Target, a surface layer protein A domain-containing protein from Ligilactobacillus (the sequence may be one domain of it): MSVTKINRNQTYTYNGKKVSPDAPSYIKIVDGSHYVAIPNLEMRDDSNQAFGITFVQGVYTKKHDDFKLGKNAQKTELWFDSYDDFKDGRYTISKSRQIKLKKTVPPFEEGKLTKKKGIYYYKSNRINTYSLKKKFLYLRLRKAKINLPTTEKEFIRQYHQKQ
Starting sequence, a 69-residue minibinder: SEAEERRRILKELQAEAERKTAEQVAKAKAEGKSIDSILFKLKIKLYRLELDYGEPSDDFIVEDENSSN

The predicted pose of the binder on its target:
């Protein structure tokens, strides 16, 4: 189903079903200025096998139909020693930090929710210079049934620390 | 054409990722280790290559920076 309006407290996914069903990306607009998101799964280099999941609490600004993300965000990271630990929610490391806008890196925090031909997408600030052309990626939003946590405490409570 | 070039590059990068993954799988099996993490990482890498070089679909659109102001 196409998303034509962004509803508060509705969770959306934008890369879920075809490619990464085990680690979809999610976003939810919480109120008139705040959002929460789980933008992607992070992976360390192959020899380490470690995985990270990130919870973002941020502020958006709205102009017309656009929700510009990435201002004054907090990032909470949980790291897992293995894929099995990740699947079971057994983390070994938790970190929290403030996210500053970065000029040259298009993190989730610098993207936006935007309408193209009446349908909402996540517009990534991803820039690909391989072809000597810069590209913007628009990922179609879909409603998701899960309810994203709205605080760091709620996010961490969904997991348990590995001994 | 540009579309043909992208498809060629995508196929080459996917083949390289699959070849490197096969080497990692063989090494992990020789050491008696699980391959689940290795296969999952390949799935994510193939997805990201598709986003970078693949044809648009119902799930995503790609626009060049210089198109339509």
């Amino acid at each position: 189903m196409s998303v034509t309006k962004i509803n508060r407290n509705q969770t959306y996914t934008y890369n879920g079903k075809k490619v990464s069903p085990d680690a979809p990306s999610y976003i939810k607009i919480v109120d008139g200025s705040h959002y929460v998101a789980i933008p992607n799964l992070e992976m360390r280099d192959d020899s380490n096998q470690a995985f990270g999941i990130t919870f973002v609490q941020g502020v958006y600004t709205k102009k017309h139909d656009d929700f510009k993300l990435g201002k004054n965000a907090q990032k909470t990271e949980l790291w897992f020693d293995s894929y099995d630990d990740f699947k079971d929610g057994r983390y070994t490391i938790s970190k929290s930090r403030q996210i500053k806008l970065k000029k040259t890196v298009p993190p989730f925090e610098e993207g936006k929710l935007t309408k193209k031909k009446g349908i909402y997408y996540y517009k990534s600030n991803r820039i690909n210079t391989y072809s000597l052309k810069k590209k913007f990626l628009y990922l179609r939003l879909r409603k998701a049934k899960i309810n994203l946590p709205t605080t760091e405490k709620e996010f961490i409570r969904q997991y348990h620390q590995k001994q | 054409s540009e579309a043909e070039e992208r498809r060629r590059i995508l196929k080459e990068l996917q083949a390289e990722a699959e070849r490197k993954t096969a080497e990692q799988v063989a090494k992990a099996k020789a050491e008696g280790k699980s391959i689940d993490s290795i296969l999952f990482k390949l799935k994510i890498k193939l997805y990201r290559l598709e986003l970078d070089y693949g044809e648009p679909s119902d799930d995503f659109i790609v626009e060049d920076e210089n198109s339509s102001n």

Every structure and every outcome given here is computed; the outcomes reflect how good each interface is predicted to be, and no experiment stands behind them.

The first candidate carries K41R, a replacement in the binder's second helix, and it is predicted to bind more tightly than the starting sequence. The starting sequence has no reliably modelled placement on the target, so what K41 does there is unknown. In the candidate, R41 lies against M43 and F51 of the target, and its side chain hydrogen-bonds to the backbone of R44 and to Q49. Arginine keeps lysine's positive charge but offers more hydrogen-bonding positions, which probably helps on a surface that mixes polar and nonpolar groups. K41R becomes the parent sequence.

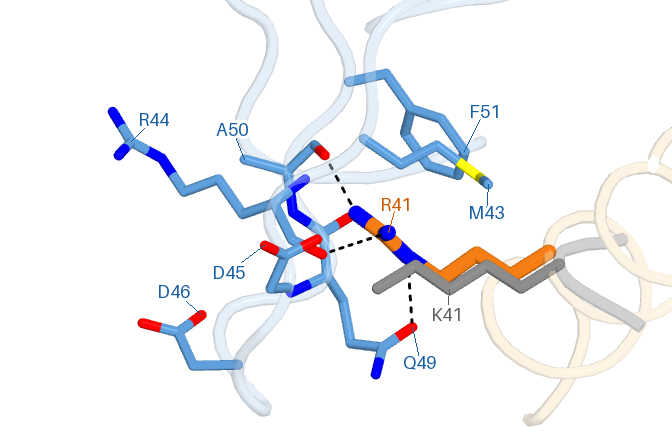
Close-up of K41R, with the old side chain in gray, the new one in orange and target residues M43, R44, D45, D46, Q49, A50 and F51 in blue. Here and below, any dashes link polar atoms that lie close in one sampled model; the text counts only contacts that most of the models share.

D58W changes a loop residue just ahead of the binder's strand. Predicted affinity is essentially unchanged, and the parent sequence stays as it is. D58 reaches the target through its backbone, which hydrogen-bonds to R140. W58 gives up that bond and instead rests its ring on the side chains of R140 and R142. The new aromatic contact may simply offset the lost hydrogen bond.

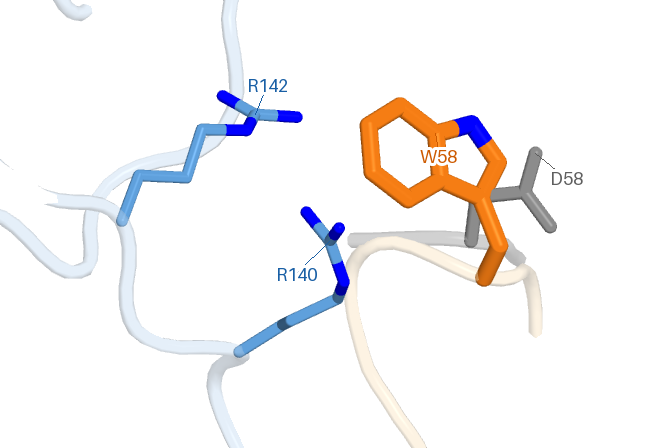
Close-up of D58W with target residues R140 and R142.

The next candidate tests E65W, in the loop that follows the strand. It is predicted to bind about as tightly as the parent sequence, which is kept. Both E65 and W65 pair backbone to backbone with the target's K134, and both lie against K134 and F136. The larger ring therefore adds no new partner, while the neighboring D64 loses its salt bridge with K135. That loss may cancel whatever the extra surface provides.

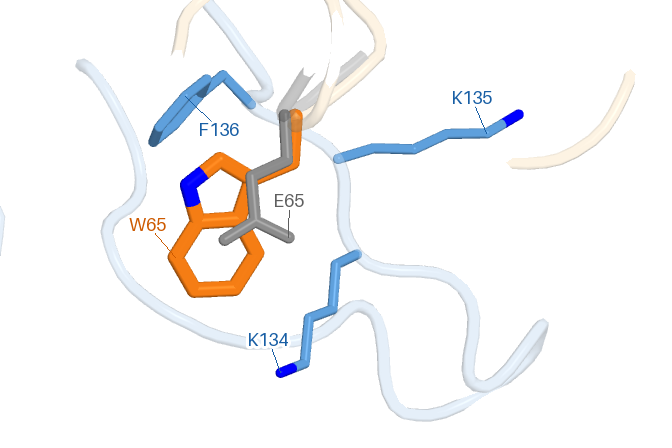
Close-up of E65W with target residues K134, K135 and F136.

In Y47L, a tyrosine of helix 2 becomes leucine, and predicted affinity is lower. The parent sequence is retained. Y47 sits against N15 and V19 in a target loop. The candidate has no reliably modelled placement, so the contacts of L47 cannot be described. Leucine lacks both the aromatic ring and the hydroxyl group of tyrosine, and this candidate alone cannot say which one is missed.

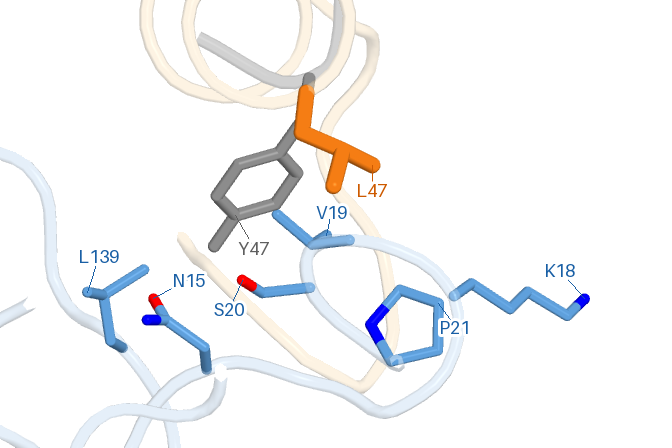
Close-up of Y47L with target residues N15, K18, V19, S20, P21 and L139.

R6K is a replacement in the binder's first helix. It leaves predicted affinity about where it was, so the parent sequence does not change. R6 sits near the target's K135, a residue of the same charge, and K6 does too. A few contacts in helix 2 disappear, among them the packing of R41 against the target's F51, with no clear effect on the prediction. Swapping one positive side chain for another probably leaves the main feature of this position, its repulsion from K135, in place.

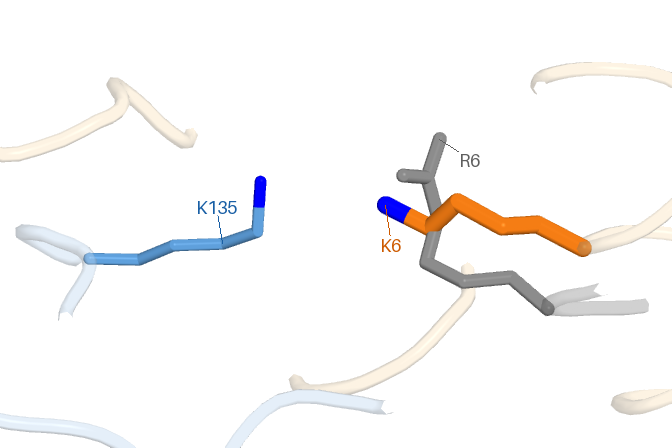
Close-up of R6K with target residue K135.

V62T alters the binder's strand, and the candidate is predicted to bind more tightly. V62 lies against the target's K135, whereas T62 only grazes F136 and L137. Farther away, S37 of the binder moves its packing from F51 to Y83 and loses a hydrogen bond to the Y83 backbone, and D36 no longer sits close to the like-charged D84. The contacts at position 62 do not explain the gain; the relief of repulsion at D36 may contribute. The parent sequence now carries K41R/V62T.

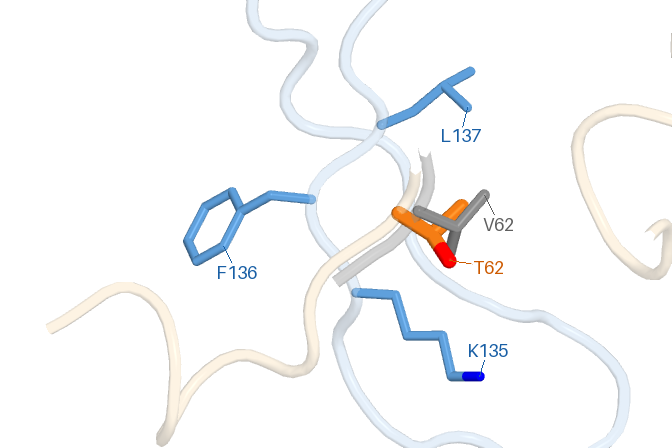
Close-up of V62T with target residues K135, F136 and L137.

D58L returns to the loop position where tryptophan was tried. This time the replacement is predicted to impair binding, and K41R/V62T remains the parent. The backbone hydrogen bond from position 58 to R140 survives, so its loss cannot be the cause. Elsewhere, D36 is again close to D84, and R41 loses its hydrogen bond to the backbone of Q49. One plausible reading is that leucine removes a negative charge near target arginines without gaining the packing that tryptophan finds on them.

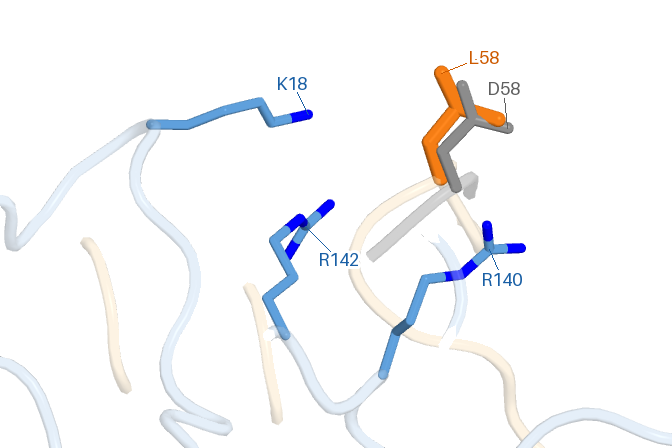
Close-up of D58L with target residues K18, R140 and R142.

L51F enlarges a nonpolar side chain in helix 2 of the binder. Predicted affinity is much lower, and the parent sequence stands. Both the old leucine and the new phenylalanine lie against L137 and L139 of the target, so the direct contacts look alike. The difference shows nearby: I61 in the binder's strand loses its packing on K116 and Y138. The bulkier ring probably does not fit the space that leucine fills, and disturbs its surroundings.

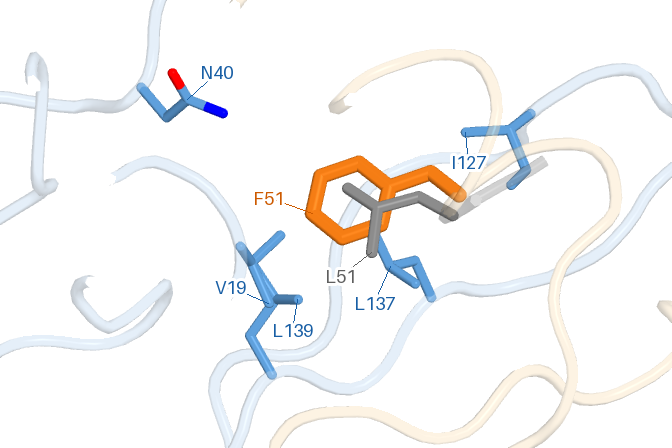
Close-up of L51F with target residues V19, N40, I127, L137 and L139.

F60L makes the opposite kind of change, trimming an aromatic residue in the strand. The prediction barely moves, and the parent sequence is kept. F60 covers both L137 and L139, while L60 reaches only L137. In helix 1, E2 gains a hydrogen bond to the target's N128 and packing on Y130, though I9 leaves Y130. These gains may make up for the smaller nonpolar contact.

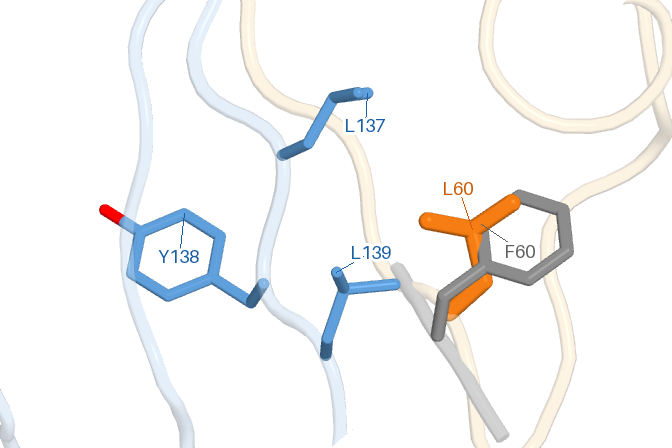
Close-up of F60L with target residues L137, Y138 and L139.

Y47F revisits the tyrosine of helix 2, this time keeping the ring and removing only the hydroxyl. The candidate is predicted to bind more weakly, so Y47 stays in the parent sequence. F47 still lies against N15 and V19 and even adds S20. As packing is preserved, the lost hydroxyl is the likelier problem, and its absence is common to both the leucine and the phenylalanine candidates. R41 also loses its hydrogen bond to the backbone of Q49, which may add to the effect.

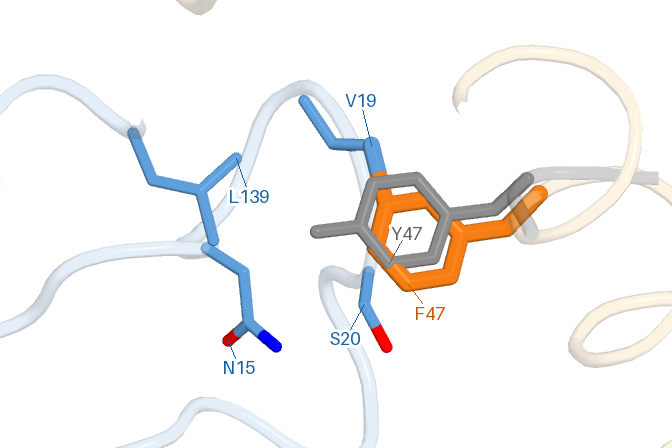
Close-up of Y47F with target residues N15, V19, S20 and L139.

R6S replaces the helix 1 arginine with a small, uncharged residue, and predicted affinity is much higher. Where R6 sits near the like-charged K135, S6 lies against Y130, and its side chain hydrogen-bonds to the backbone of S131 and L132. Around it, R7 gains a hydrogen bond to Y130, E2 meets S131, and the backbone of L51 bonds to N128; I9 and Y53 leave Y130. Removing the positive charge probably matters, since lysine, which keeps it, brings no gain. The parent sequence becomes K41R/V62T/R6S.

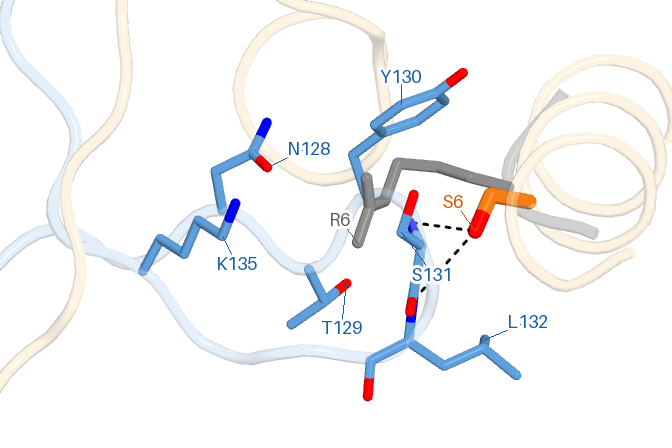
Close-up of R6S with target residues N128, T129, Y130, S131, L132 and K135.

E65F places a different aromatic residue in the loop after the strand. It is predicted to improve binding. In the current parent, E65 touches only F136, whereas F65 lies against I127, K134, K135 and F136. E63 also regains a hydrogen bond to Y138, while R48 comes to rest on the like-charged R126. The broader nonpolar contact is a likely source of the gain. Tryptophan at this position, tried in an earlier parent, made no more contacts than glutamate did. The parent sequence is now K41R/V62T/R6S/E65F.

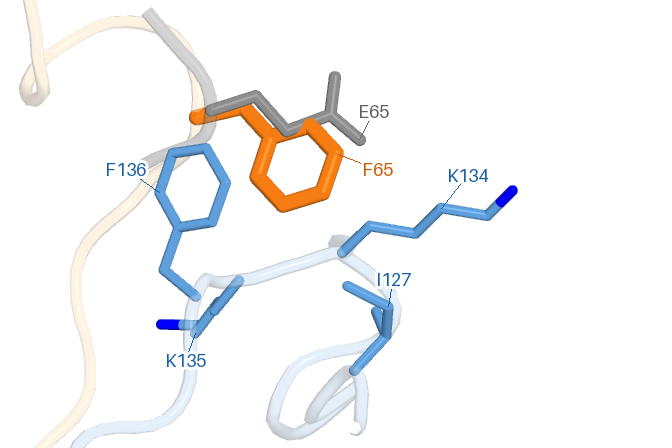
Close-up of E65F with target residues I127, K134, K135 and F136.

D59K reverses the charge of a loop residue beside the strand. Predicted affinity is much lower, and the parent sequence is unchanged. D59 lies against G16, hydrogen-bonds through its side chain to the backbone of K17, and pairs backbone to backbone with R140. K59 keeps no lasting contact with the target, and the whole binder shifts. New contacts in helix 1, including a salt bridge between E2 and K133, do not compensate. A positive side chain is probably repelled by this lysine- and arginine-rich region.

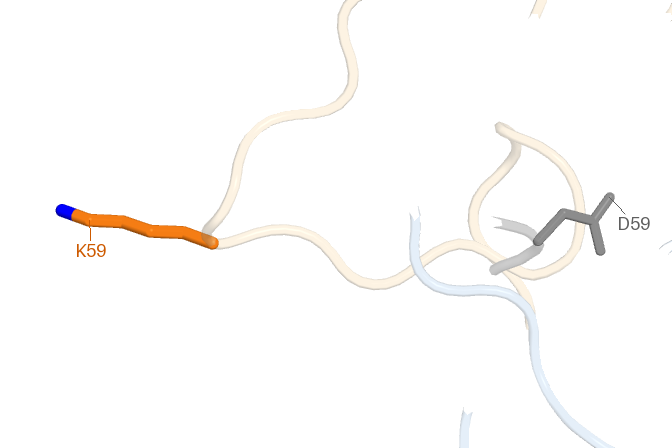
Close-up of D59K, with the old binder laid onto the new pose and no target residue close enough to be drawn.

E2S shortens a charged side chain near the start of helix 1. The candidate is predicted to bind about as tightly as its parent, which is carried on. E2 and S2 both lie against S131 and L132 of the target. The contacts are the same, so the negative charge of E2 apparently contributes little.

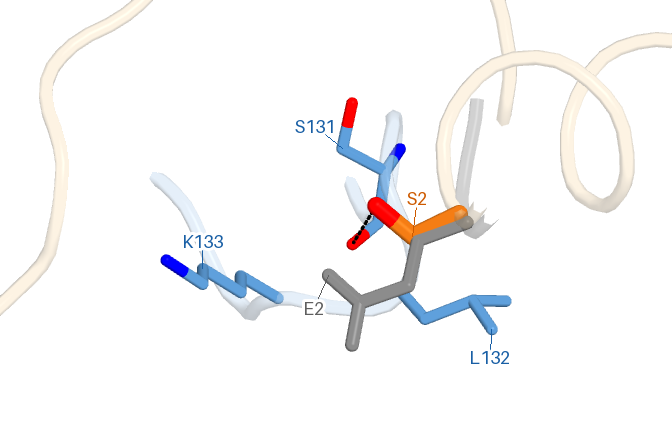
Close-up of E2S with target residues S131, L132 and K133.

E50T removes another negative charge, here in helix 2. Predicted affinity holds steady, and the parent sequence is retained. E50 forms a salt bridge with the target's K18; T50 only brushes N128. K45 also loses its salt bridge with D45, while K43 gains a hydrogen bond to the backbone of K18 and the backbone of D58 gains one to R142. The new hydrogen bonds may balance the lost charge pairs.

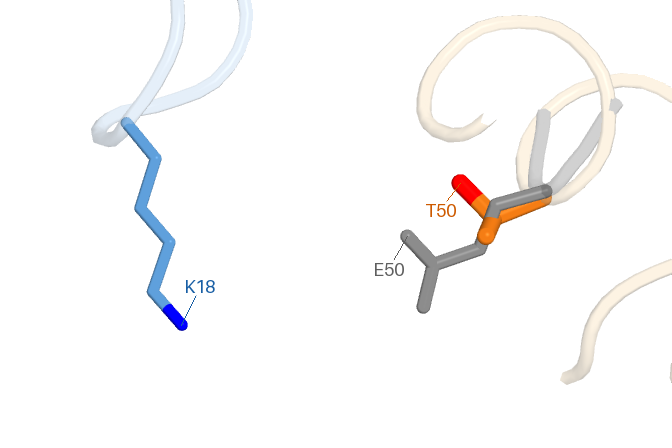
Close-up of E50T with target residue K18.

D36W puts a large aromatic residue at the beginning of the helix 2 contact surface. It is predicted to impair binding, and the parent sequence is kept. Both D36 and W36 lie against Y83. Around them, F40 trades F86 for A23, R41 leaves F51, and K45 loses its salt bridge with D45, although S37 gains contacts with Q49 and F51. The bulk of tryptophan probably disturbs neighbors that were already well placed.

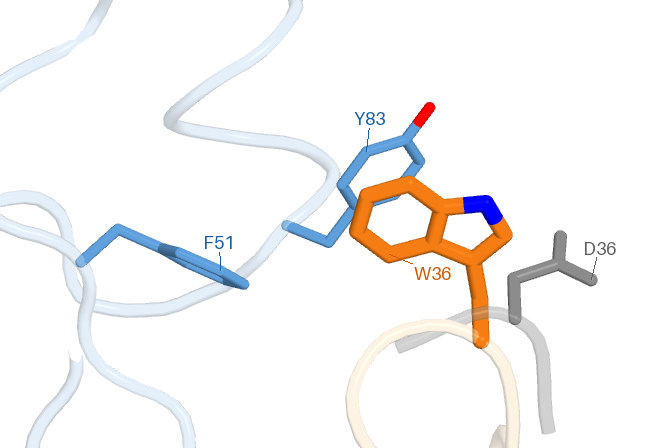
Close-up of D36W with target residues F51 and Y83.

The best sequence overall is therefore K41R/V62T/R6S/E65F, predicted to bind much more tightly than the starting one.

Best sequence: SEAEESRRILKELQAEAERKTAEQVAKAKAEGKSIDSILFRLKIKLYRLELDYGEPSDDFITEDFNSSN

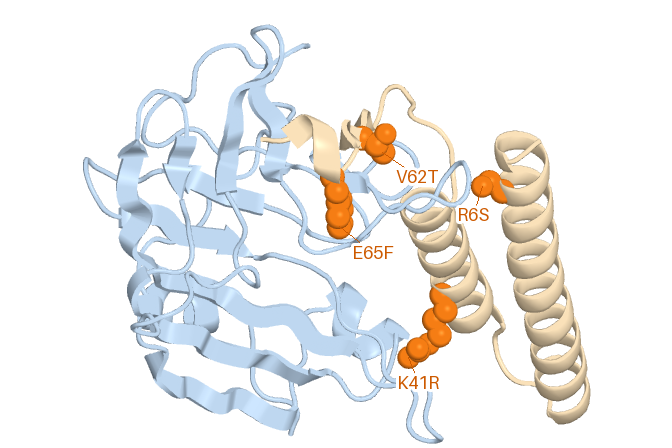
The whole final complex, with the target in pale blue, the binder in pale orange and the side chains that differ from the start shown as orange spheres.

For this target, the predictions favor a binder that combines nonpolar packing with well-placed polar groups. In helix 2, L51 fills a site against L137 and L139 where phenylalanine is strongly disfavored. Position 47 calls for tyrosine, ring and hydroxyl together, beside N15, G16 and V19. Position 41 favors arginine over lysine, and position 36 does better with aspartate than with tryptophan. F40, untested here, lies in a largely nonpolar patch that includes L41, F51, Y83 and F86.

In helix 1, position 6 favors a small polar residue that can reach the backbone of S131 and L132; a positive charge near K135 is best avoided. In the loops and strand, D59 should stay negative beside K17 and R140. Position 58 tolerates tryptophan but not leucine. Position 65 favors phenylalanine, although tryptophan brought no gain in an earlier parent, so an aromatic ring alone is no guarantee. Threonine is favored over valine at position 62, for reasons the contacts leave unclear.

Positions 2, 50 and 60 each accept the one replacement tried, which makes them reasonable places for further changes. The broader lesson is to match the target's many lysines and arginines with negative or neutral polar groups, and to add bulk only where there is room for it.